Side-chain preferences of a minibinder against TsaE

A phenylalanine on a loop of TsaE, a tRNA threonylcarbamoyladenosine biosynthesis protein, lies between two helices of the 67-residue minibinder examined here. All structures and effects on binding are computed, not measured.

The target sequence is MSLYHSTSPEQTRALGEAVGRLADAGDLIALTGEIGAGKTLFVGGLARGLGVDPATYVSSPTFTIMHRYGGRLPLYHIDLYRIETPEAFASLGLDEYLAGDGVAAIEWAEHGWGCLPKEMLTFRLRYTGSDTRTIEIVPEGDRYMRLVQALTRDLLV

The starting binder is PKKVEAFIRFRGEKVLIADLSLKDLFELERMYLRRLGSEIRKGSPEEYVEAARFVVEHVRYHIRLKQ

The two are predicted to dock like this:
């Protein structure tokens, strides 16, 4: 599956949840799209799929650097929107989270300044209407190709 | 907010909000109250307003724990 059509916030959240159920330690999930496209909503779903307490408020870390949630695996929610230089990126000390013991979800991954791992799973969210989106799914690496195959099977059932 | 661990840039360093001293938490509260007010006044997208509000509320939670 390379394209997911979402007709509601709940469908965007459901995609994230399906990914969270399939996620393994060391997984890197990259999210791109305009502000308000649903990146944080997707991460809320991801947290649910990882078993994070449903009462937990998942908010954009735009003005923080990272929010950490406890589920089946730690979820490291990161937003690179305000990161303007490679030096600023390096100062964040993110290496231990990007191939570590949990799942990293990165909003604005294009601000990684070439410092992110080559292998990742990217979701590109694009408006198609007020409540509708297309979400392009781009796996890079064998792990993420296998994840997308499992995701496609789970979503067709 | 107590189940979330939030990391922020403070004086050029990545720090966990829960680890900040009471003095530094009050400084952070002032900074983010100004940010929140600025985002509201300029009509920022709701996502940015809520991101700033989260920091204020999270900081206040930790202030209460340390008092």

That phenylalanine is target F63. Nearby, the binder's first strand pairs with the target strand running from I65 to Y69. Each round makes one mutation in the baseline, the best design so far.

Round 1 makes R35->Y in the binder's first helix, where arginine rests against target F63, near the like charge of R82. The result reads as a large predicted loss in affinity. Tyrosine only grazes target R82 and leaves F63, so the lost packing may outweigh any relief from repulsion.

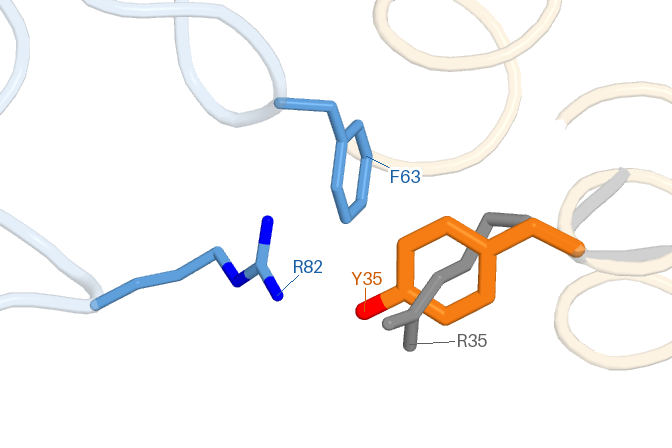
R35->Y, with the old side chain gray, the new one orange, and target F63 and R82 blue. Here and below, any dashes link polar atoms that lie close in one sampled model; some don't hold up in repeat predictions, and the text doesn't count them.

Round 2 makes E39->W one turn along, where glutamate also lies against target F63. In brief, the prediction is far worse. Tryptophan keeps that contact, but binder E47 now approaches the like charge of target D79, suggesting that the bulky ring shifts the fit.

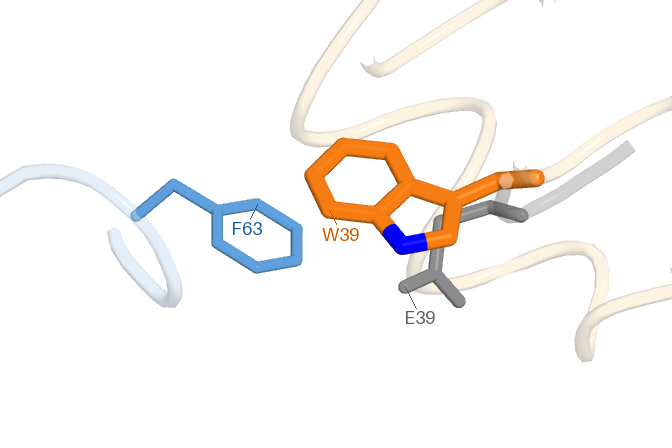
E39->W beside target F63.

Round 3 makes K14->E in the second strand, where lysine contacts target I65 and hydrogen-bonds to the backbone of L92 and G93. Here the mutation sharply lowers predicted binding. Glutamate touches only target L92, and binder F7, Y32 and Y48 lose contacts too. A carboxylate cannot donate lysine's hydrogen bonds, which probably loosens the wider interface.

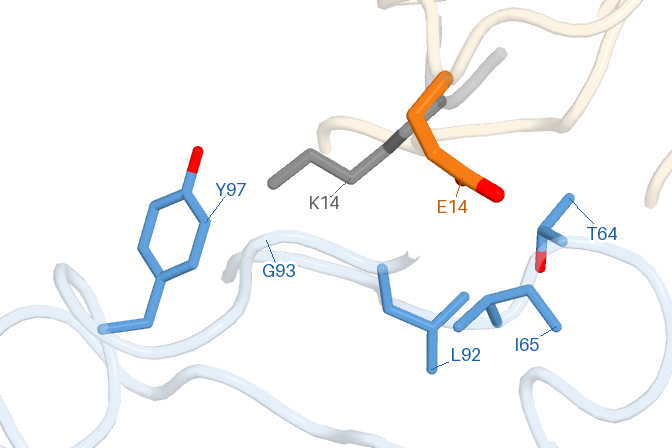
K14->E with target I65, L92 and G93.

Round 4 makes A52->I in the second helix, where alanine meets target F63. This variant's modelled binding is on par with the baseline's, and alanine stays. Isoleucine also meets F63 while binder E39 loses it, perhaps an even exchange.

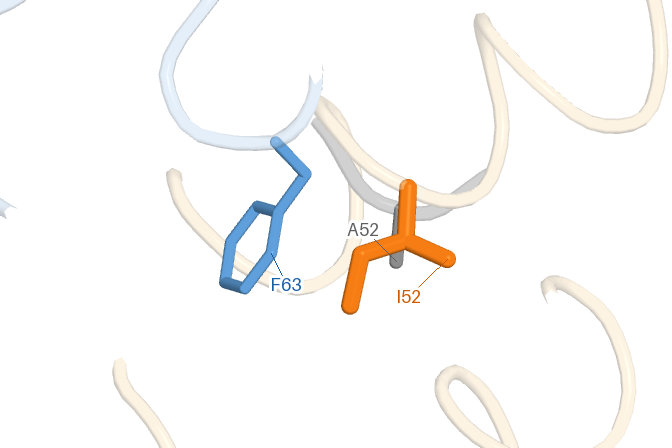
A52->I next to target F63.

Round 5 makes F54->Y in the same helix, where phenylalanine sits against target Y57, S59 and H67. The predicted call is reduced binding. Tyrosine loses Y57, although binder V55 reaches target F63. The added hydroxyl may push the ring out of position.

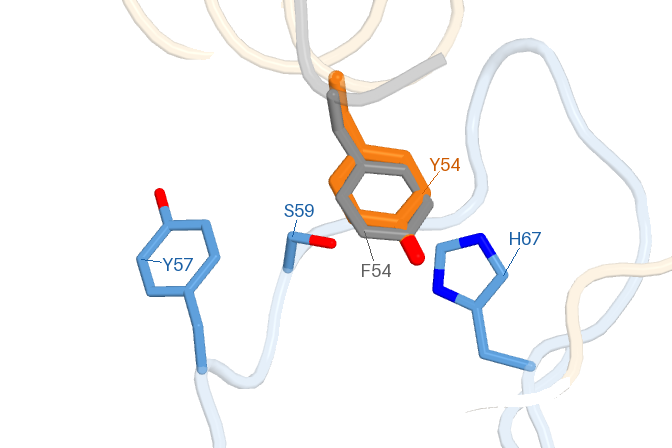
F54->Y among target Y57, S59 and H67.

Round 6 makes F7->M in the first strand, where the backbone pairs with target I65 and M66 and the ring contacts M66 and R68. The computed result suggests no real difference, so phenylalanine remains. Methionine leans on target I65 instead but preserves the backbone pairing, which probably matters more.

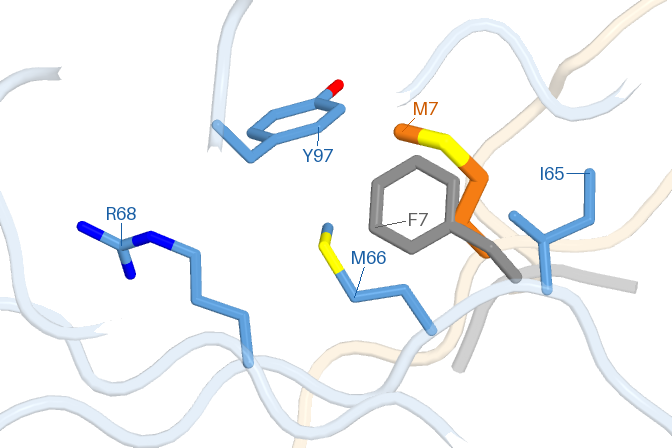
F7->M with target I65, M66 and R68.

Round 7 makes A51->M in the second helix, where alanine's methyl group abuts target F63. Put briefly, predicted binding is far worse. The variant cannot be placed reliably on the target, so its contacts are unknown; there may be no room for a long side chain.

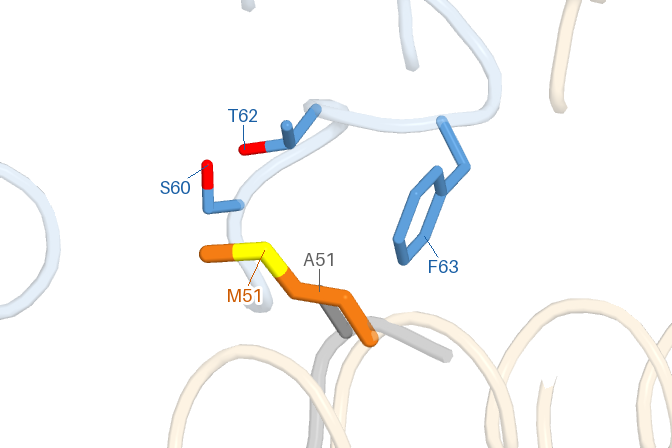
A51->M near target S60, T62 and F63.

Round 8 makes A6->R in the first strand, where alanine only brushes target M66 and H67. Here the mutation lowers expected binding. Arginine lies against target H67 and hydrogen-bonds to it, S59, Y69 and the Y57 backbone. However, binder V4 loses target H67, and binder K14 loses I65 and G93, so accommodating arginine seems to cost more than its bonds return.

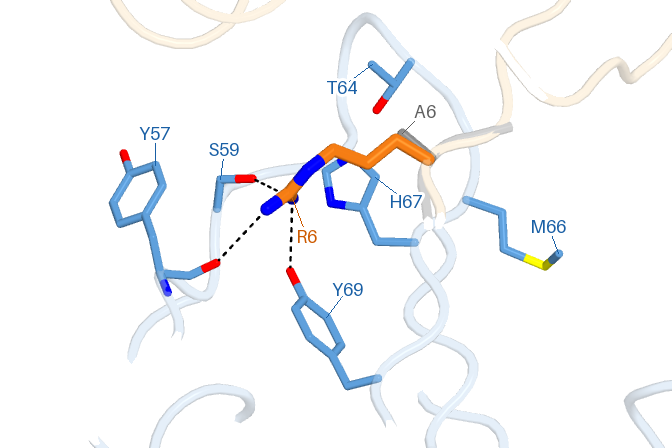
A6->R with target Y57, S59, H67 and Y69.

Round 9 makes A6->H, replacing the same lightly engaged alanine. This variant's computed binding is much weaker than the baseline's. Histidine settles against target H67, and binder Y32, F54 and V55 gain contacts, but V4 and K14 suffer the same losses as with arginine. A large polar residue here apparently disturbs its neighbours.

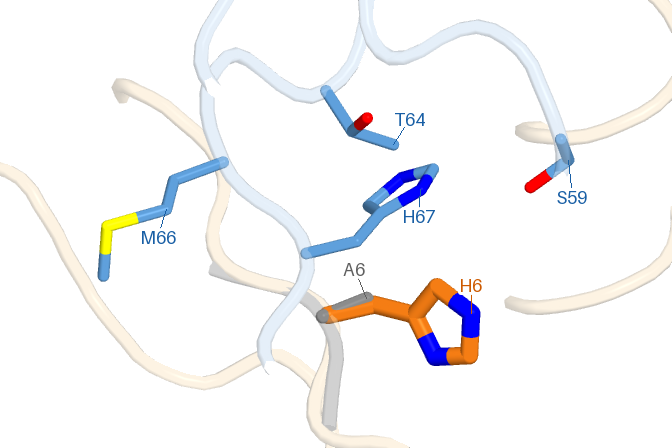
A6->H beside target T64, M66 and H67.

Round 10 makes K3->G in the loop before the first strand, where lysine scarcely reaches target R68. The predicted call is enhanced binding, and G3 joins the baseline. Glycine's faint contacts with target T56, R68 and Y69 do not explain the gain, though added flexibility or less positive charge near R68 might.

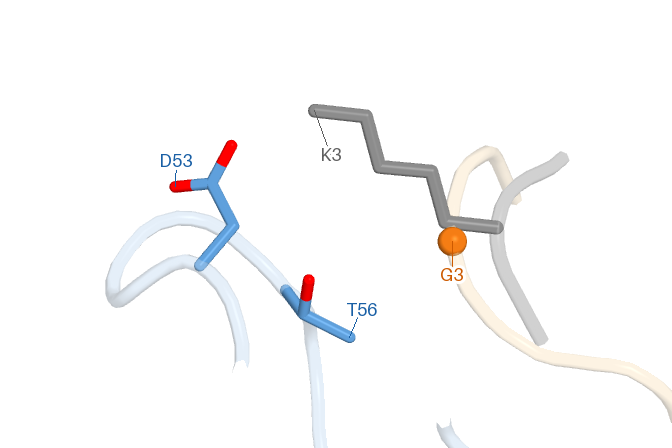
K3->G near target D53 and T56.

Round 11 makes E39->Y, returning to the first-helix glutamate beside target F63. The result points to a large loss in modelled affinity. Tyrosine retains F63, but the surroundings rearrange: binder E50 and F54 move onto it as R35 leaves, and binder E46 replaces P45 against target I35. As with tryptophan, an aromatic ring seems too bulky here.

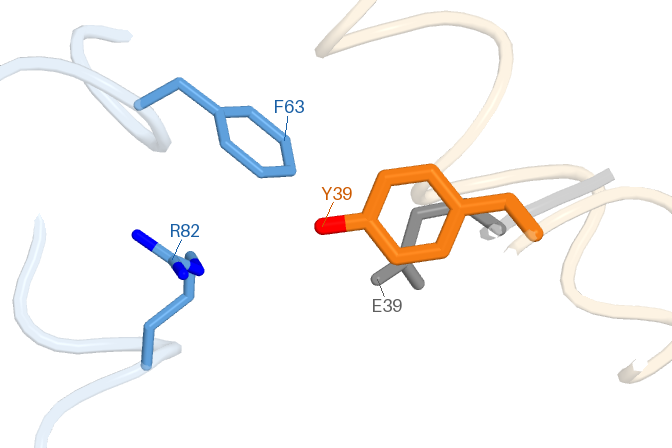
E39->Y with target F63 and R82, the old binder laid onto the new pose.

Round 12 makes Y48->H in the second helix, where tyrosine contacts target I35, T62, F63 and Y81 and hydrogen-bonds to Y81. In a word, the prediction is better, and H48 is carried forward. Histidine keeps F63 and Y81, without the hydrogen bond. The contacts alone do not account for this, but a smaller ring may fit more easily.

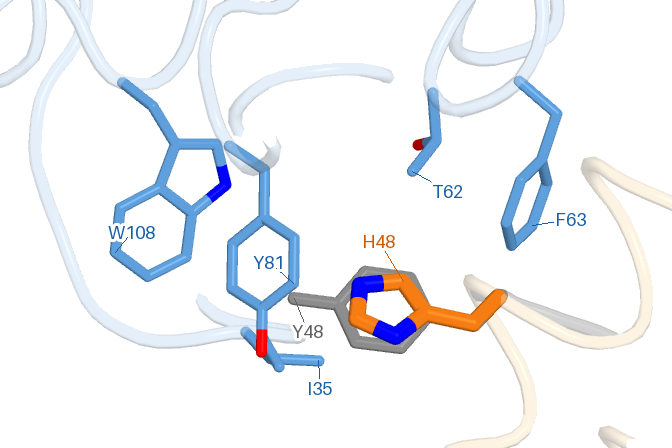
Y48->H among target I35, T62, F63 and Y81.

Round 13 makes Y32->H in the first helix, where tyrosine lies against target F63 and hydrogen-bonds to its backbone. Here the mutation greatly lowers predicted binding. No dependable bound arrangement emerges, so the cause is uncertain, but histidine may be too short to reach that backbone.

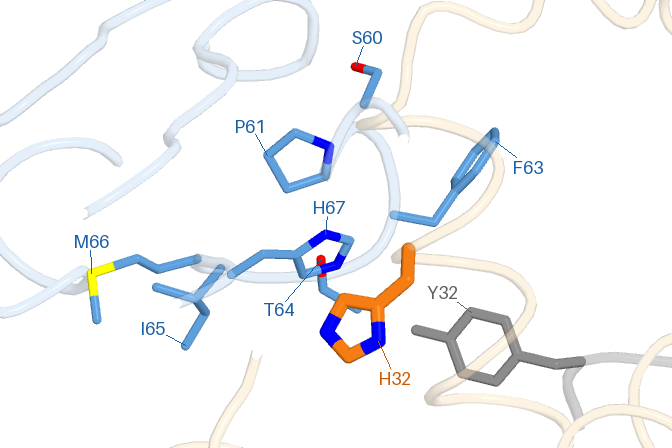
Y32->H near target F63 and T64, the variant laid onto the earlier design's pose.

Round 14 makes F7->Y at the paired strand position whose ring touches target M66 and R68. This variant's expected binding matches the baseline's, and it is not retained. Tyrosine loses R68 but keeps M66 and the backbone bonds, again suggesting that the pairing matters most.

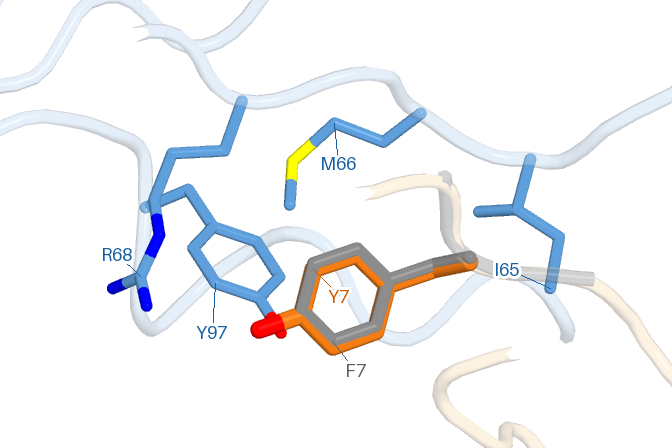
F7->Y with target I65, M66 and R68.

Round 15 makes R35->I, replacing the first-helix arginine beside target F63 and R82. The predicted call is unchanged binding, so arginine stays. Isoleucine removes the charge, and binder V55 gains target T64. Unlike tyrosine, isoleucine maintains contact with F63, which appears to be this position's main role.

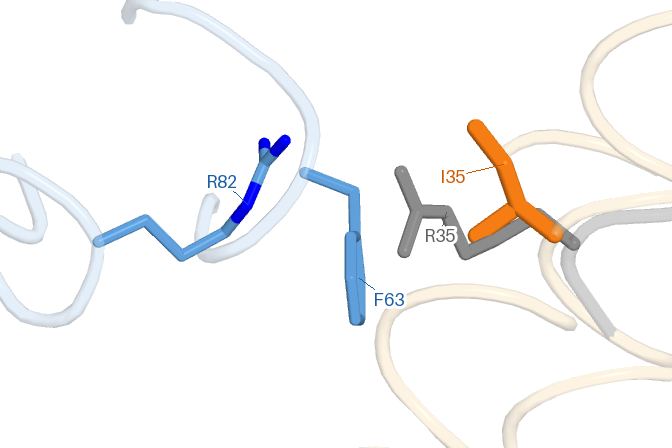
R35->I beside target F63 and R82.

Round 16 makes A6->V at the strand alanine that skims target M66 and H67. In short, computed binding is better, and V6 enters the baseline. Valine nestles against target T64 and H67, binder K14 gains a salt bridge to target E96, and binder V55 reaches T64. Compact and well suited to strands, valine probably fills the space without the disruption caused by arginine or histidine.

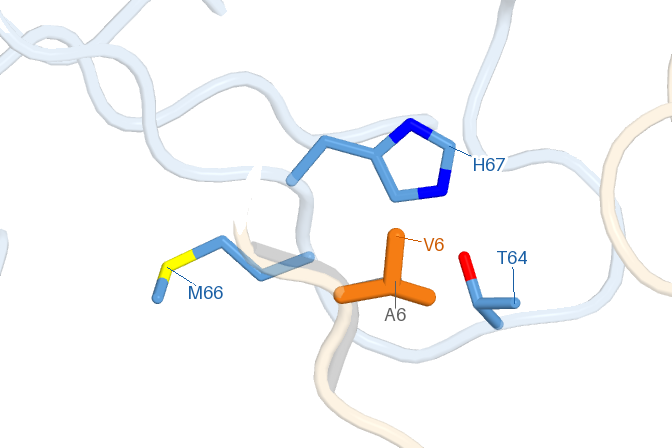
A6->V with target T64, M66 and H67.

Round 17 makes E47->Q in the second helix, where glutamate hydrogen-bonds to the backbone of target G36, near the like charge of E107. Here predicted binding holds steady, and glutamate remains. Glutamine rests against target I35 and G36, but the hydrogen bond and binder K14's salt bridge disappear, perhaps offsetting the reduced repulsion.

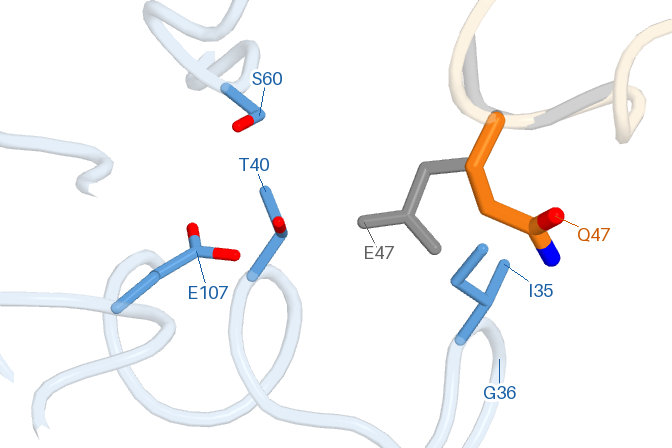
E47->Q near target I35, G36 and E107.

Round 18 makes E5->D in the first strand, where glutamate engages target R68 through backbone pairing, packing and a salt bridge. This variant's modelled binding is level with that of the baseline, which stands. Aspartate preserves these interactions, although binder K14 loses its salt bridge. Either acid seems able to reach R68.

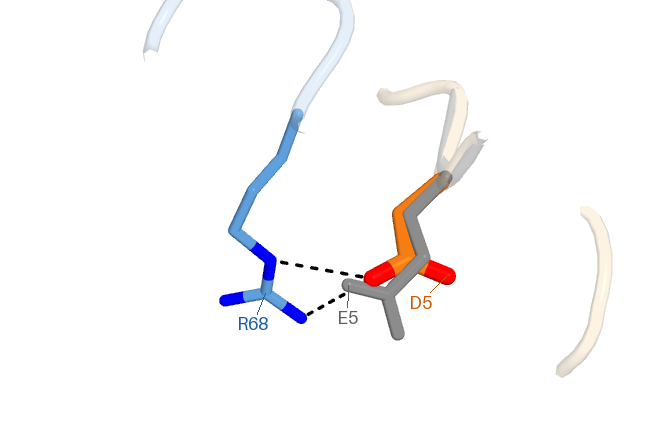
E5->D beside target R68.

Round 19 makes I8->V further along that strand, where isoleucine touches target T64. The predicted call is no appreciable change, and isoleucine is kept. Valine makes the same contact, so the extra carbon appears dispensable.

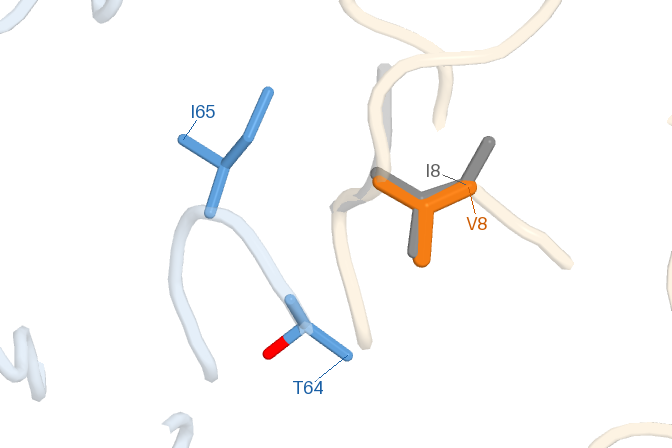
I8->V with target T64 and I65.

The best design combines K3->G, A6->V and Y48->H. It is predicted to bind far better than the starting binder, with a confidently modelled interface.

Its sequence is PKGVEVFIRFRGEKVLIADLSLKDLFELERMYLRRLGSEIRKGSPEEHVEAARFVVEHVRYHIRLKQ

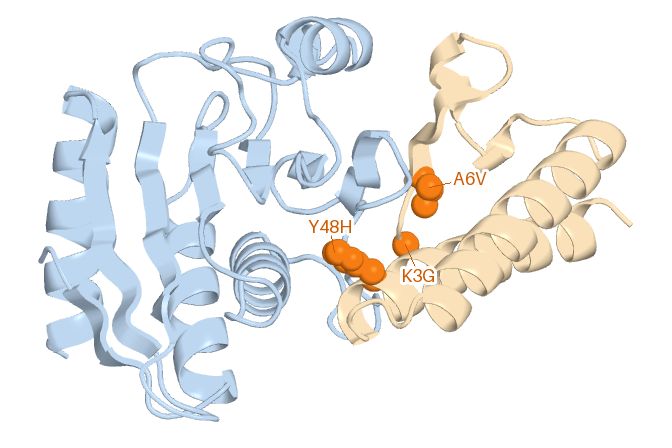
The final complex, with the target pale blue, the binder pale orange and the side chains that differ from the start as orange spheres.

The predictions favor a binder that fits closely around target F63. On the binder's helices, this means tyrosine at 32 to reach the target backbone, arginine or isoleucine at 35 to maintain packing, histidine over tyrosine at 48, and a small alanine at 51. Position 52 accepts alanine or isoleucine, while 54 prefers phenylalanine to tyrosine against target Y57, S59 and H67.

Along the target strand, they favor intact backbone pairing through binder positions 5 and 7, with glycine at 3, a compact valine at 6, and lysine at 14 facing target G93 and E96. Conservative changes at 5, 7, 8 and 47 make little computed difference. The choices to avoid are aromatic rings at 35 or 39, histidine at 32, a long side chain at 51, a large polar residue at 6 and a negative charge at 14.